Designing an antibody against a RelE/ParE family toxin

This site poses a problem of mixed chemistry: aromatic and aliphatic side chains, which favor burial, lie among lysines, whose charged tips need water or a polar partner. The target is a type II toxin-antitoxin system RelE/ParE family toxin from Saprospirales, and the binder is an antibody Fv. All structures and binding effects described here come from prediction, not from laboratory tests.

Target sequence: MALRLEWTERAIIHLEELLNYWEDRNASKTYSLKLYSWIQTALKLLSYYPKSGRKTDNKRLFKKTVKDYFIYYTFDTNTLTIIAIIDIRRDPEYLKKFENIKIRH

Starting binder: VH: QVQLVQSGAEVKKPGASVKVSCKASGYIFDDDFFSWVRQAPGQGLEWMGWISLDGSIINYAQKLQGRVTMTTDTSTSTAYMELRSLRSDDTAVYYCARGEANNPLYSDLWGRGTLVTVSS VL: DIQMTQSPSSVSASVGDRVTITCRASQGIINWLAWYQQKPGKAPKLLIYAAFILQSGVPSRFSGSGSGTDFTLTISSLQPEDFATYYCQQGDDLPFTFGGGTKVEIK

Modelled complex:
């Protein structure tokens, strides 16, 4: 059974920001539609195979790469929660710091 | 440039097994998928199953469950498909295809195909 | 299994013609659909994914539309290299089934 997807407010904002960024930069929706589709496809597969992403140093936080982004998520027996979507080219210190943030169920 | 190089054509008798290889020449990621699709002469495409290169995800078409095994060797970026208990209606061209990790549901790279002929 | 029904099974057309091919799913698949082109003796080639997104390197005369159960591939101005068989494939649920194909032939 596929897990139910839930989004944090942070992750929703990240998604909106990254899509708007590419639409504004390219003056077109062409790439943002592709990127959205790639994100949707990754989430579909994660809902069936939540362990297919990579574990972070935070044992409850997983990440999945989609193009230039990490999708950070957690899951339990019924639900997969999208925590954040962050550009993988961010300062390595920022990414490491984020991955050490405590996640509570 | 990435290419999928498949093993050569095979002729088999009913009841035998066949193992087809598919080697990625070029860079491929551990979470890319290999799909196997077959096509009987003059017929359409039939999805057989898929496997991620790291082996963490494997699914077979229900019709083939019990007769097919898909494996990978990550050190050589090679996927394998073995079909057992062959029947004459297994005669087909067997394709391997890659779905890249960003877009794995859709096969953006295909091998040239391997003809497997099953005749009594 | 989700059944994918393509129509027509074949179409005769001339260079420059607009060609429309349809694909219907036996249940809703949202936009989890791809279109492939296959020439005789060759492997299939991905044209369109997610119902409407053009794969890199595919000419803009190819377009896809639809959602739910009914999908269309359109070639706006047929070229000599477009005579081929076209397949849809759903990516919503395992097994990821193909349609029966539509052969586009020279008139």
């Amino acid at each position: 059974m596929a897990l139910r997807l839930e989004w944090t407010e942070r992750a929703i904002i990240h998604l909106e920001e990254l899509l708007n960024y590419w639409e504004d930069r390219n003056a077109s929706k062409t790439y943002s539609l592709k990127l959205y589709s790639w994100i949707q496809t990754a989430l579909k597969l994660l809902s069936y195979y939540p362990k297919s992403g990579r574990k972070t140093d935070n044992k409850r936080l997983f990440k999945k790469t989609v193009k230039d982004y990490f999708i950070y998520y957690t899951f339990d027996t019924n639900t997969l929660t999208i925590i954040a979507i962050i550009d993988i080219r961010r300062d390595p210190e920022y990414l490491k710091k984020f991955e050490n943030i405590k996640i509570r169920h | 440039q990435v290419q999928l190089v498949q093993s050569g054509a095979e002729v088999k008798k009913p009841g035998a097994s066949v193992k087809v290889s598919c080697k990625a020449s070029g860079y491929i990621f551990d979470d890319d998928f290999f799909s196997w699709v077959r096509q009987a002469p003059g017929q359409g495409l039939e999805w057989m199953g898929w496997i991620s290169l790291d082996g963490s995800i494997i699914n077979y078409a229900q019709k083939l469950q019990g007769r097919v095994t898909m494996t990978t060797d990550t050190s050589t970026s090679t996927a394998y498909m073995e079909l057992r208990s062959l029947r004459s209606d297994d005669t087909a061209v067997y394709y391997c295809a890659r779905g890249e990790a960003n877009n794995p549901l859709y096969s953006d790279l295909w091998g040239r195909g391997t003809l497997v002929t099953v005749s009594s | 299994d989700i059944q994918m029904t393509q129509s027509p099974s074949s179409v005769s057309a001339s260079v420059g013609d607009r060609v429309t091919i349809t694909c219907r799913a036996s249940q809703g698949i949202i936009n989890w659909l791809a279109w492939y082109q296959q020439k005789p003796g060759k492997a299939p080639k991905l044209l369109i994914y997610a119902a409407f997104i053009l794969q890199s390197g595919v000419p803009s005369r190819f377009s896809g539309s639809g959602s739910g159960t009914d999908f269309t591939l359109t070639i706006s101005s047929l070229q000599p290299e477009d005579f081929a068989t076209y397949y849809c494939q759903q990516g919503d649920d395992l097994p990821f089934t193909f349609g029966g194909g539509t052969k586009v032939e020279i008139k």

The prefixes H: and L: mark the binder's heavy and light chains, each numbered sequentially, and residues without a prefix belong to the target. The site is largely helical from Leu33 to Ser52, with a neighboring strand and loop supplying Lys64 to Lys67. Each design is compared with the parent, the best sequence so far.

Design 1. H:Asn103 in CDR-H3 packs against Trp38, and the framework residue L:Tyr49 hydrogen bonds to the same tryptophan. How does a variant with H:Asn103 to Leu and L:Tyr49 to His bind compared with the parent?

Result: It is predicted to bind far more weakly, and the parent stays. No reliable pose emerges. Both partners of Trp38 change together, so neither replacement can be singled out.

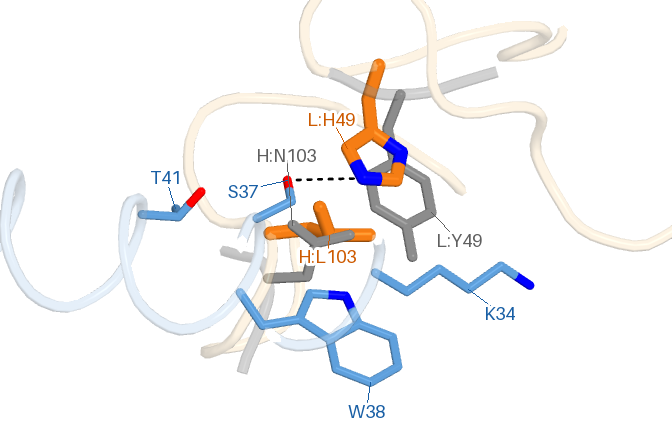
H:Asn103 to Leu and L:Tyr49 to His, with old side chains in gray, new ones in orange and target residues Lys34, Ser37, Trp38 and Thr41 in blue. Throughout, dashed lines are the polar contacts of just the one model drawn; the text follows the consensus of the predictions, so the two can differ.

Design 2. H:Asp31 in CDR-H1 forms a salt bridge with Lys64. If we introduce H:Asp31 to Thr, is binding predicted to drop?

Result: No, it is predicted to stay about level, and the parent stays. Threonine makes no lasting target contact. The bridge probably adds little, as is common when water competes for both charges.

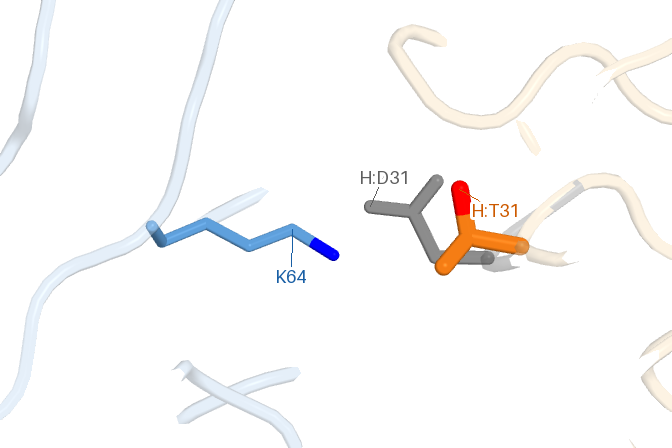
H:Asp31 to Thr, with target Lys64.

Design 3. H:Pro104 in CDR-H3 rests against Thr41 and Leu45. After H:Pro104 to Gln, is the target bound more or less avidly?

Result: More avidly, by the prediction, and this becomes the parent. Glutamine keeps the packing on Leu45 but not on Thr41, and H:Phe33 loses its hold on Leu45. The contacts do not explain the gain, though removing proline's ring may let the loop settle differently.

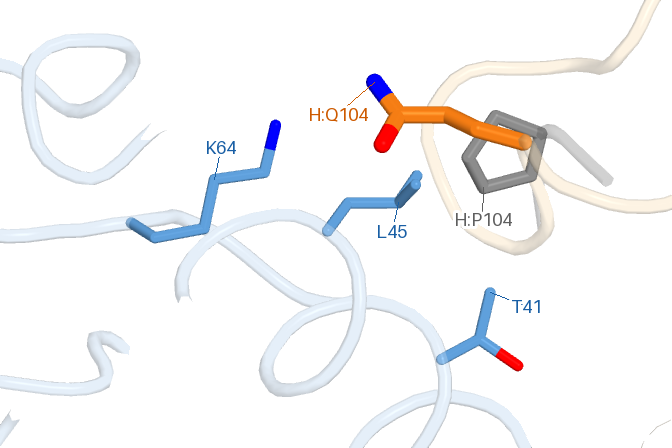
H:Pro104 to Gln, with target Thr41, Leu45 and Lys64.

Design 4. H:Trp50 in CDR-H2 lies against Leu45. How does the H:Trp50 to Leu variant compare with the parent?

Result: Its modelled binding is far weaker, so it is set aside. Leucine has no steady contact with the target, and the hydrogen bond from H:Asn59 to Tyr49 disappears. The broad indole ring probably spans a gap that leucine cannot.

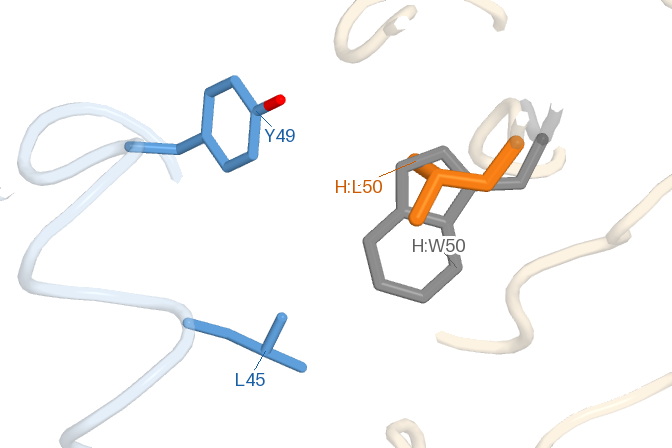
H:Trp50 to Leu, with target Leu45 and Tyr49.

Design 5. H:Leu105 in CDR-H3 packs against Thr41 and Leu45. Assuming H:Leu105 to Trp, is binding predicted to drop?

Result: Yes, it is predicted to drop steeply, and the parent stays. Tryptophan reaches Thr41, Lys44, Leu45 and Tyr48, and some neighbors gain packing. However, H:Asn102 loses its packing and backbone hydrogen bond with Lys67, and H:Gln104 slips off Leu45. The changed shape seems to displace the loop, so more contact need not mean a better fit.

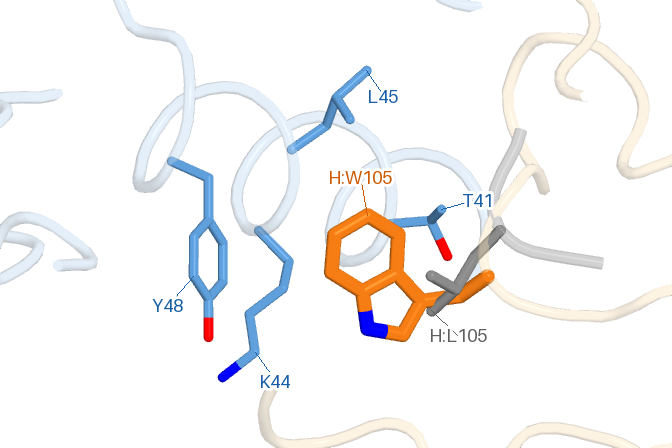
H:Leu105 to Trp, with target Thr41, Lys44, Leu45 and Tyr48.

Design 6. H:Phe33 in CDR-H1 now has no stable target contact, while L:Asp93 in CDR-L3 hydrogen bonds to Tyr48. After H:Phe33 to Leu and L:Asp93 to Ser, is binding more or less avid?

Result: More avid, according to the model, and both replacements are carried forward. The leucine only grazes Leu45, and the serine only grazes Tyr48. Elsewhere, H:Trp50 gains packing and a hydrogen bond with Tyr49, and H:Ser56 settles against Ser52. Better seating of CDR-H2 may be the reason, but neither replacement can take the credit alone.

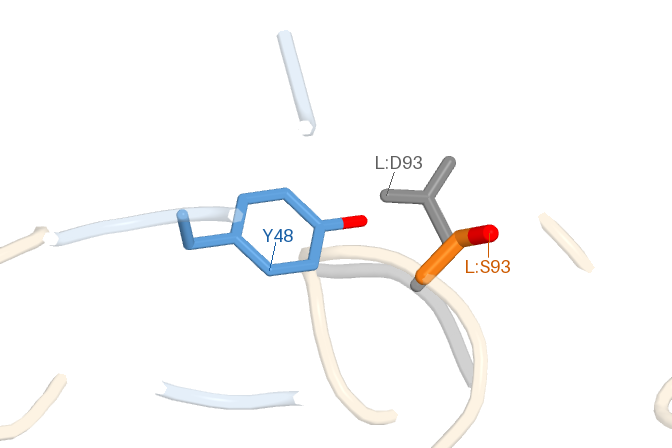
L:Asp93 to Ser, with target Tyr48.

Design 7. H:Ile58 in CDR-H2 brushes Tyr49, and H:Gln104 now lightly touches Thr41, Leu45 and Lys64. How does a variant with H:Ile58 to Thr and H:Gln104 to Pro compare with the parent?

Result: It is predicted to bind more weakly and is not kept. Threonine brushes Tyr49 much as before, proline again packs on Thr41 and Leu45, and H:Leu105 gains Thr41. Design 3 makes proline the likelier cause, although this pair cannot prove it.

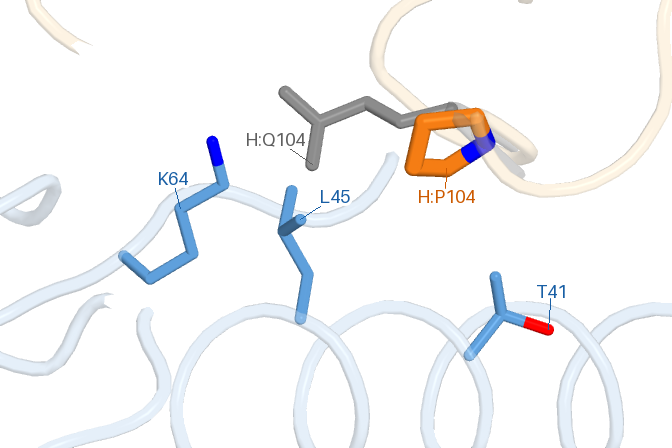
H:Gln104 to Pro, with target Thr41, Leu45 and Lys64.

Design 8. H:Ser56 in CDR-H2 sits against Ser52, and L:Trp32 in CDR-L1 covers Gln40, Thr41 and Lys44. With H:Ser56 to Gly and L:Trp32 to Gln, is binding predicted to drop?

Result: Yes, a drop is predicted, and the parent stays. Glycine only skims Tyr49 and Ser52, and glutamine hardly reaches Lys44. H:Leu33 and H:Leu105 gain packing, but H:Asn59 loses its bond to Tyr49. Losing a flat ring against the helix is a plausible cost, though the glycine may contribute.

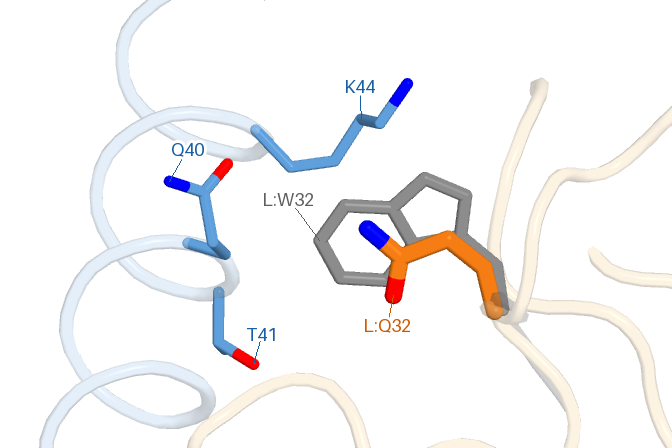
L:Trp32 to Gln, with target Gln40, Thr41 and Lys44.

Design 9. H:Asn103 packs against Trp38, and L:Ser93 grazes Tyr48. After H:Asn103 to Met and L:Ser93 to Gly, is binding more or less avid?

Result: Far less avid, the model suggests, so the parent stays. Methionine makes only glancing contact with Trp38 and Thr41, and glycine with Tyr48. H:Asn102 and H:Leu105 gain packing, but the hydrogen bonds to Tyr49 and the Lys67 backbone are lost. Methionine may fit the asparagine's place poorly, though glycine could also loosen CDR-L3.

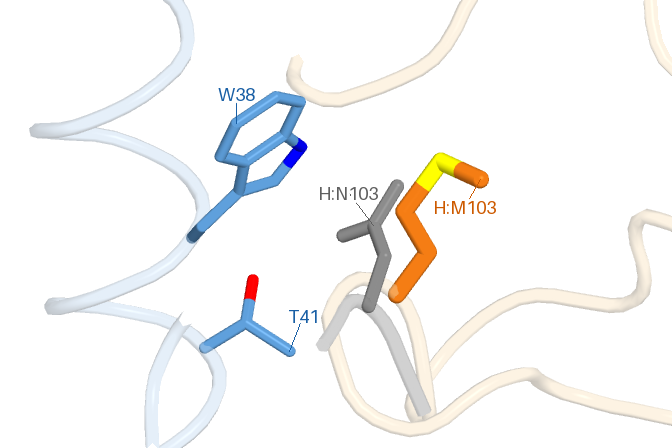
H:Asn103 to Met, with target Trp38 and Thr41.

Design 10. H:Gly99 in CDR-H3 makes no lasting contact with the target. How does the H:Gly99 to Ser variant compare with the parent?

Result: It is predicted to bind about as the parent does and is not adopted. Serine also stays clear of the target, while H:Leu105 picks up Thr41. There appears to be room for a small side chain here.

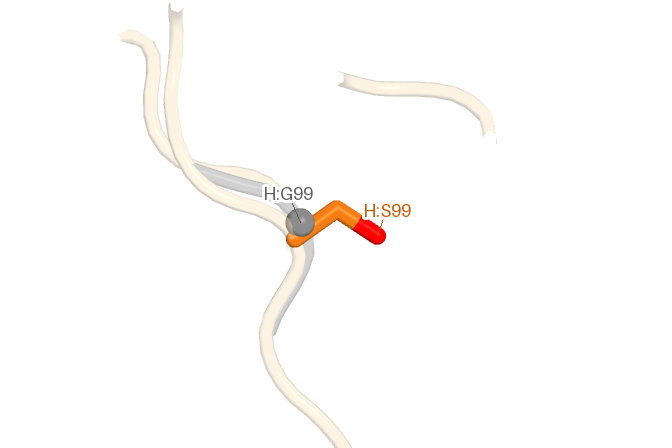
H:Gly99 to Ser, with no target residue near enough to draw.

Design 11. H:Gln104 lies lightly against Thr41, Leu45 and Lys64. If we introduce H:Gln104 to Arg, is binding predicted to drop?

Result: Yes, it is predicted to fall, and glutamine stays. Arginine skims Thr41 and Leu45 but no longer Lys64, while H:Asn102 gains packing on Trp38. A positive charge may be unwelcome so near that lysine.

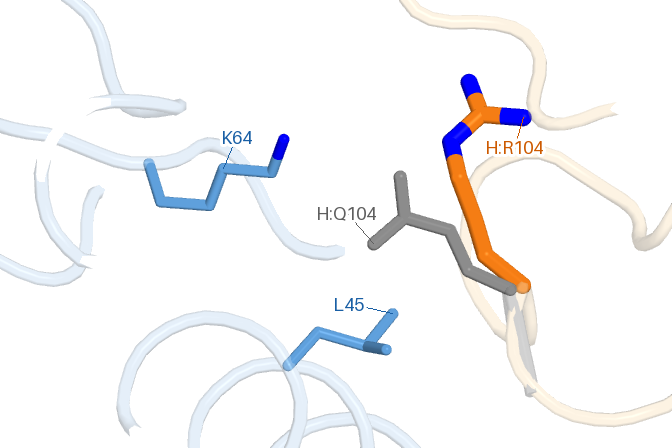
H:Gln104 to Arg, with target Leu45 and Lys64.

Design 12. L:Phe96 in CDR-L3 has no steady target contact. After L:Phe96 to Leu, is binding more or less avid?

Result: More avid, as computed, and this becomes the parent. Leucine makes no steady contact either, and L:Leu94 stops packing on Tyr48, so the contacts leave the gain unexplained. This position usually lies where the heavy and light chains meet, and a smaller side chain might adjust how their loops sit.

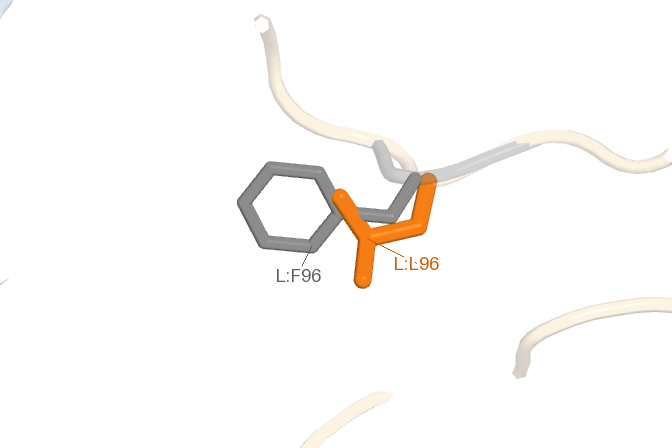
L:Phe96 to Leu, with no target residue near enough to draw.

Design 13. H:Leu105 packs against Leu45 in the current parent. How does the H:Leu105 to Pro variant compare?

Result: Its predicted binding is far weaker, and leucine stays. The model finds no dependable pose. Proline shortens the side chain and constrains the backbone. Together with Design 5, this suggests that the position needs leucine's particular size and shape.

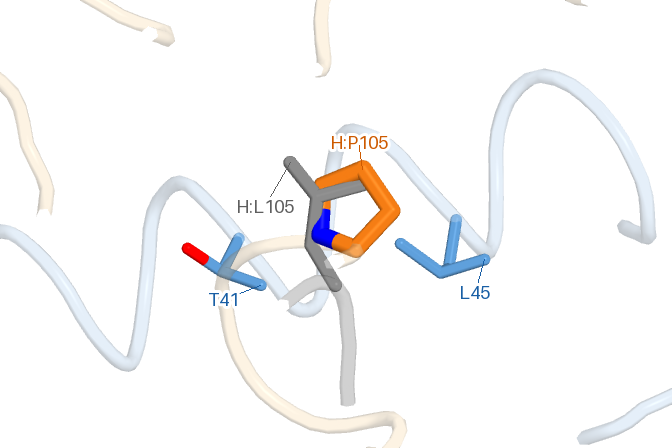
H:Leu105 to Pro, laid onto the parent's pose, with target Thr41 and Leu45.

Design 14. H:Asn103 still rests against Trp38. Assuming H:Asn103 to Asp, is binding predicted to drop?

Result: Yes, it is predicted to drop sharply, and the parent stays. No trustworthy pose is found. Aspartate has nearly the same shape, but it adds a charge and lacks the amide's hydrogen bond donor. The neutral amide therefore seems important, which also fits the paired leucine and methionine designs.

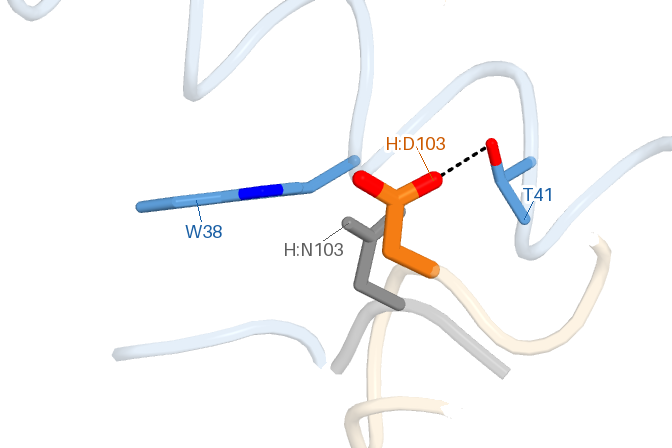
H:Asn103 to Asp, with target Trp38 and Thr41.

Design 15. H:Ile58 brushes Tyr49. After H:Ile58 to Thr on its own, is binding more or less avid?

Result: Apparently neither, as modelled binding is about unchanged, and the parent stays. Threonine keeps the same light touch, and L:Leu94 regains Tyr48. This tolerance points further toward proline as the cause in Design 7.

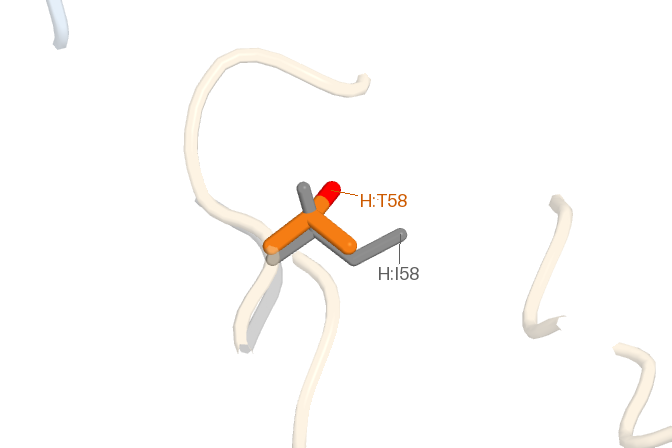
H:Ile58 to Thr, with no target residue near enough to draw.

Design 16. H:Gln104 lightly touches Thr41, Leu45 and Lys64, and L:Ser93 grazes Tyr48. How does a variant with H:Gln104 to Asn and L:Ser93 to Lys compare with the parent?

Result: It is predicted to bind far more weakly and is set aside. Asparagine packs on Leu45, lysine just reaches Tyr48, and H:Asn102 and H:Leu105 gain packing. These contacts do not account for the loss. The shorter amide, the added charge near a lysine-rich surface, or both could be responsible.

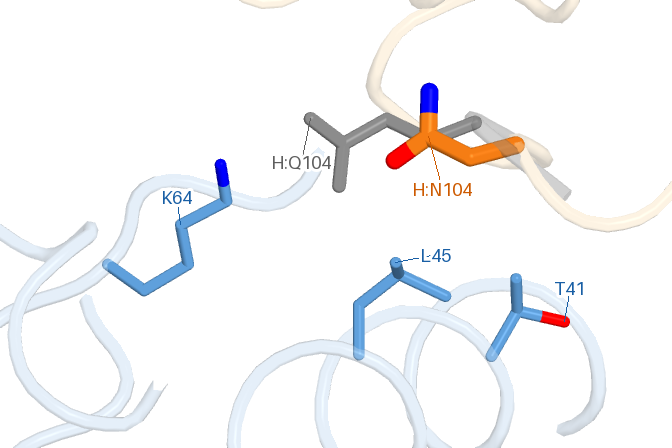
H:Gln104 to Asn, with target Thr41, Leu45 and Lys64.

The best overall is Design 12, which carries H:Phe33 to Leu, H:Pro104 to Gln, L:Asp93 to Ser and L:Phe96 to Leu. It is predicted to bind far better than the starting antibody, and its interface is modelled with confidence.

Final binder: VH: QVQLVQSGAEVKKPGASVKVSCKASGYIFDDDLFSWVRQAPGQGLEWMGWISLDGSIINYAQKLQGRVTMTTDTSTSTAYMELRSLRSDDTAVYYCARGEANNQLYSDLWGRGTLVTVSS VL: DIQMTQSPSSVSASVGDRVTITCRASQGIINWLAWYQQKPGKAPKLLIYAAFILQSGVPSRFSGSGSGTDFTLTISSLQPEDFATYYCQQGDSLPLTFGGGTKVEIK

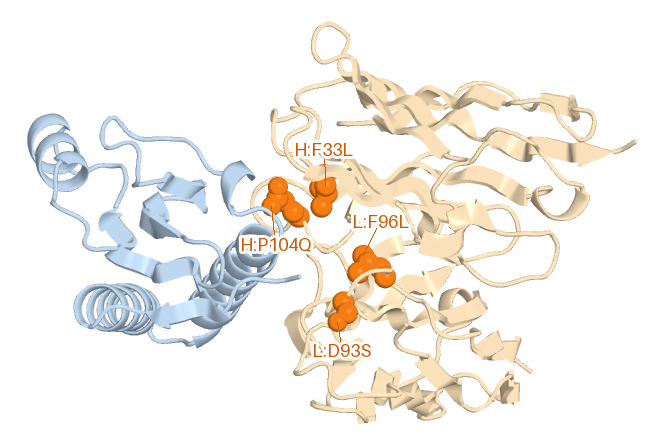
The final complex, with the target in pale blue, the binder in pale orange and the side chains that differ from the start as orange spheres.

What does this target want from a binder? The predictions favor a broad aromatic ring at H:Trp50 against Leu45 and Tyr49, a branched aliphatic side chain at H:Leu105 against Leu45, and a neutral amide at H:Asn103 against Trp38. They also favor keeping the ring of L:Trp32 over Gln40, Thr41 and Lys44, although it is changed only in a pair.

Around this core, the modelled interface has hydrogen bonds from H:Asn59 to Tyr49, H:Asn102 to the Lys67 backbone and L:Tyr49 to Trp38, plus a salt bridge from L:Asp92 to Lys44. H:Ser56 and H:Ile57 meet Ser52, and L:Ile53 meets Lys34. None of these is tested alone.

Where contact is light or absent, the predictions favor H:Gln104, L:Leu96, and H:Leu33 together with L:Ser93, while H:Asp31, H:Ile58 and H:Gly99 tolerate the small polar replacements tried. They argue against leucine in place of H:Trp50, aspartate in place of H:Asn103, proline or arginine in place of H:Gln104, and tryptophan or proline in place of H:Leu105.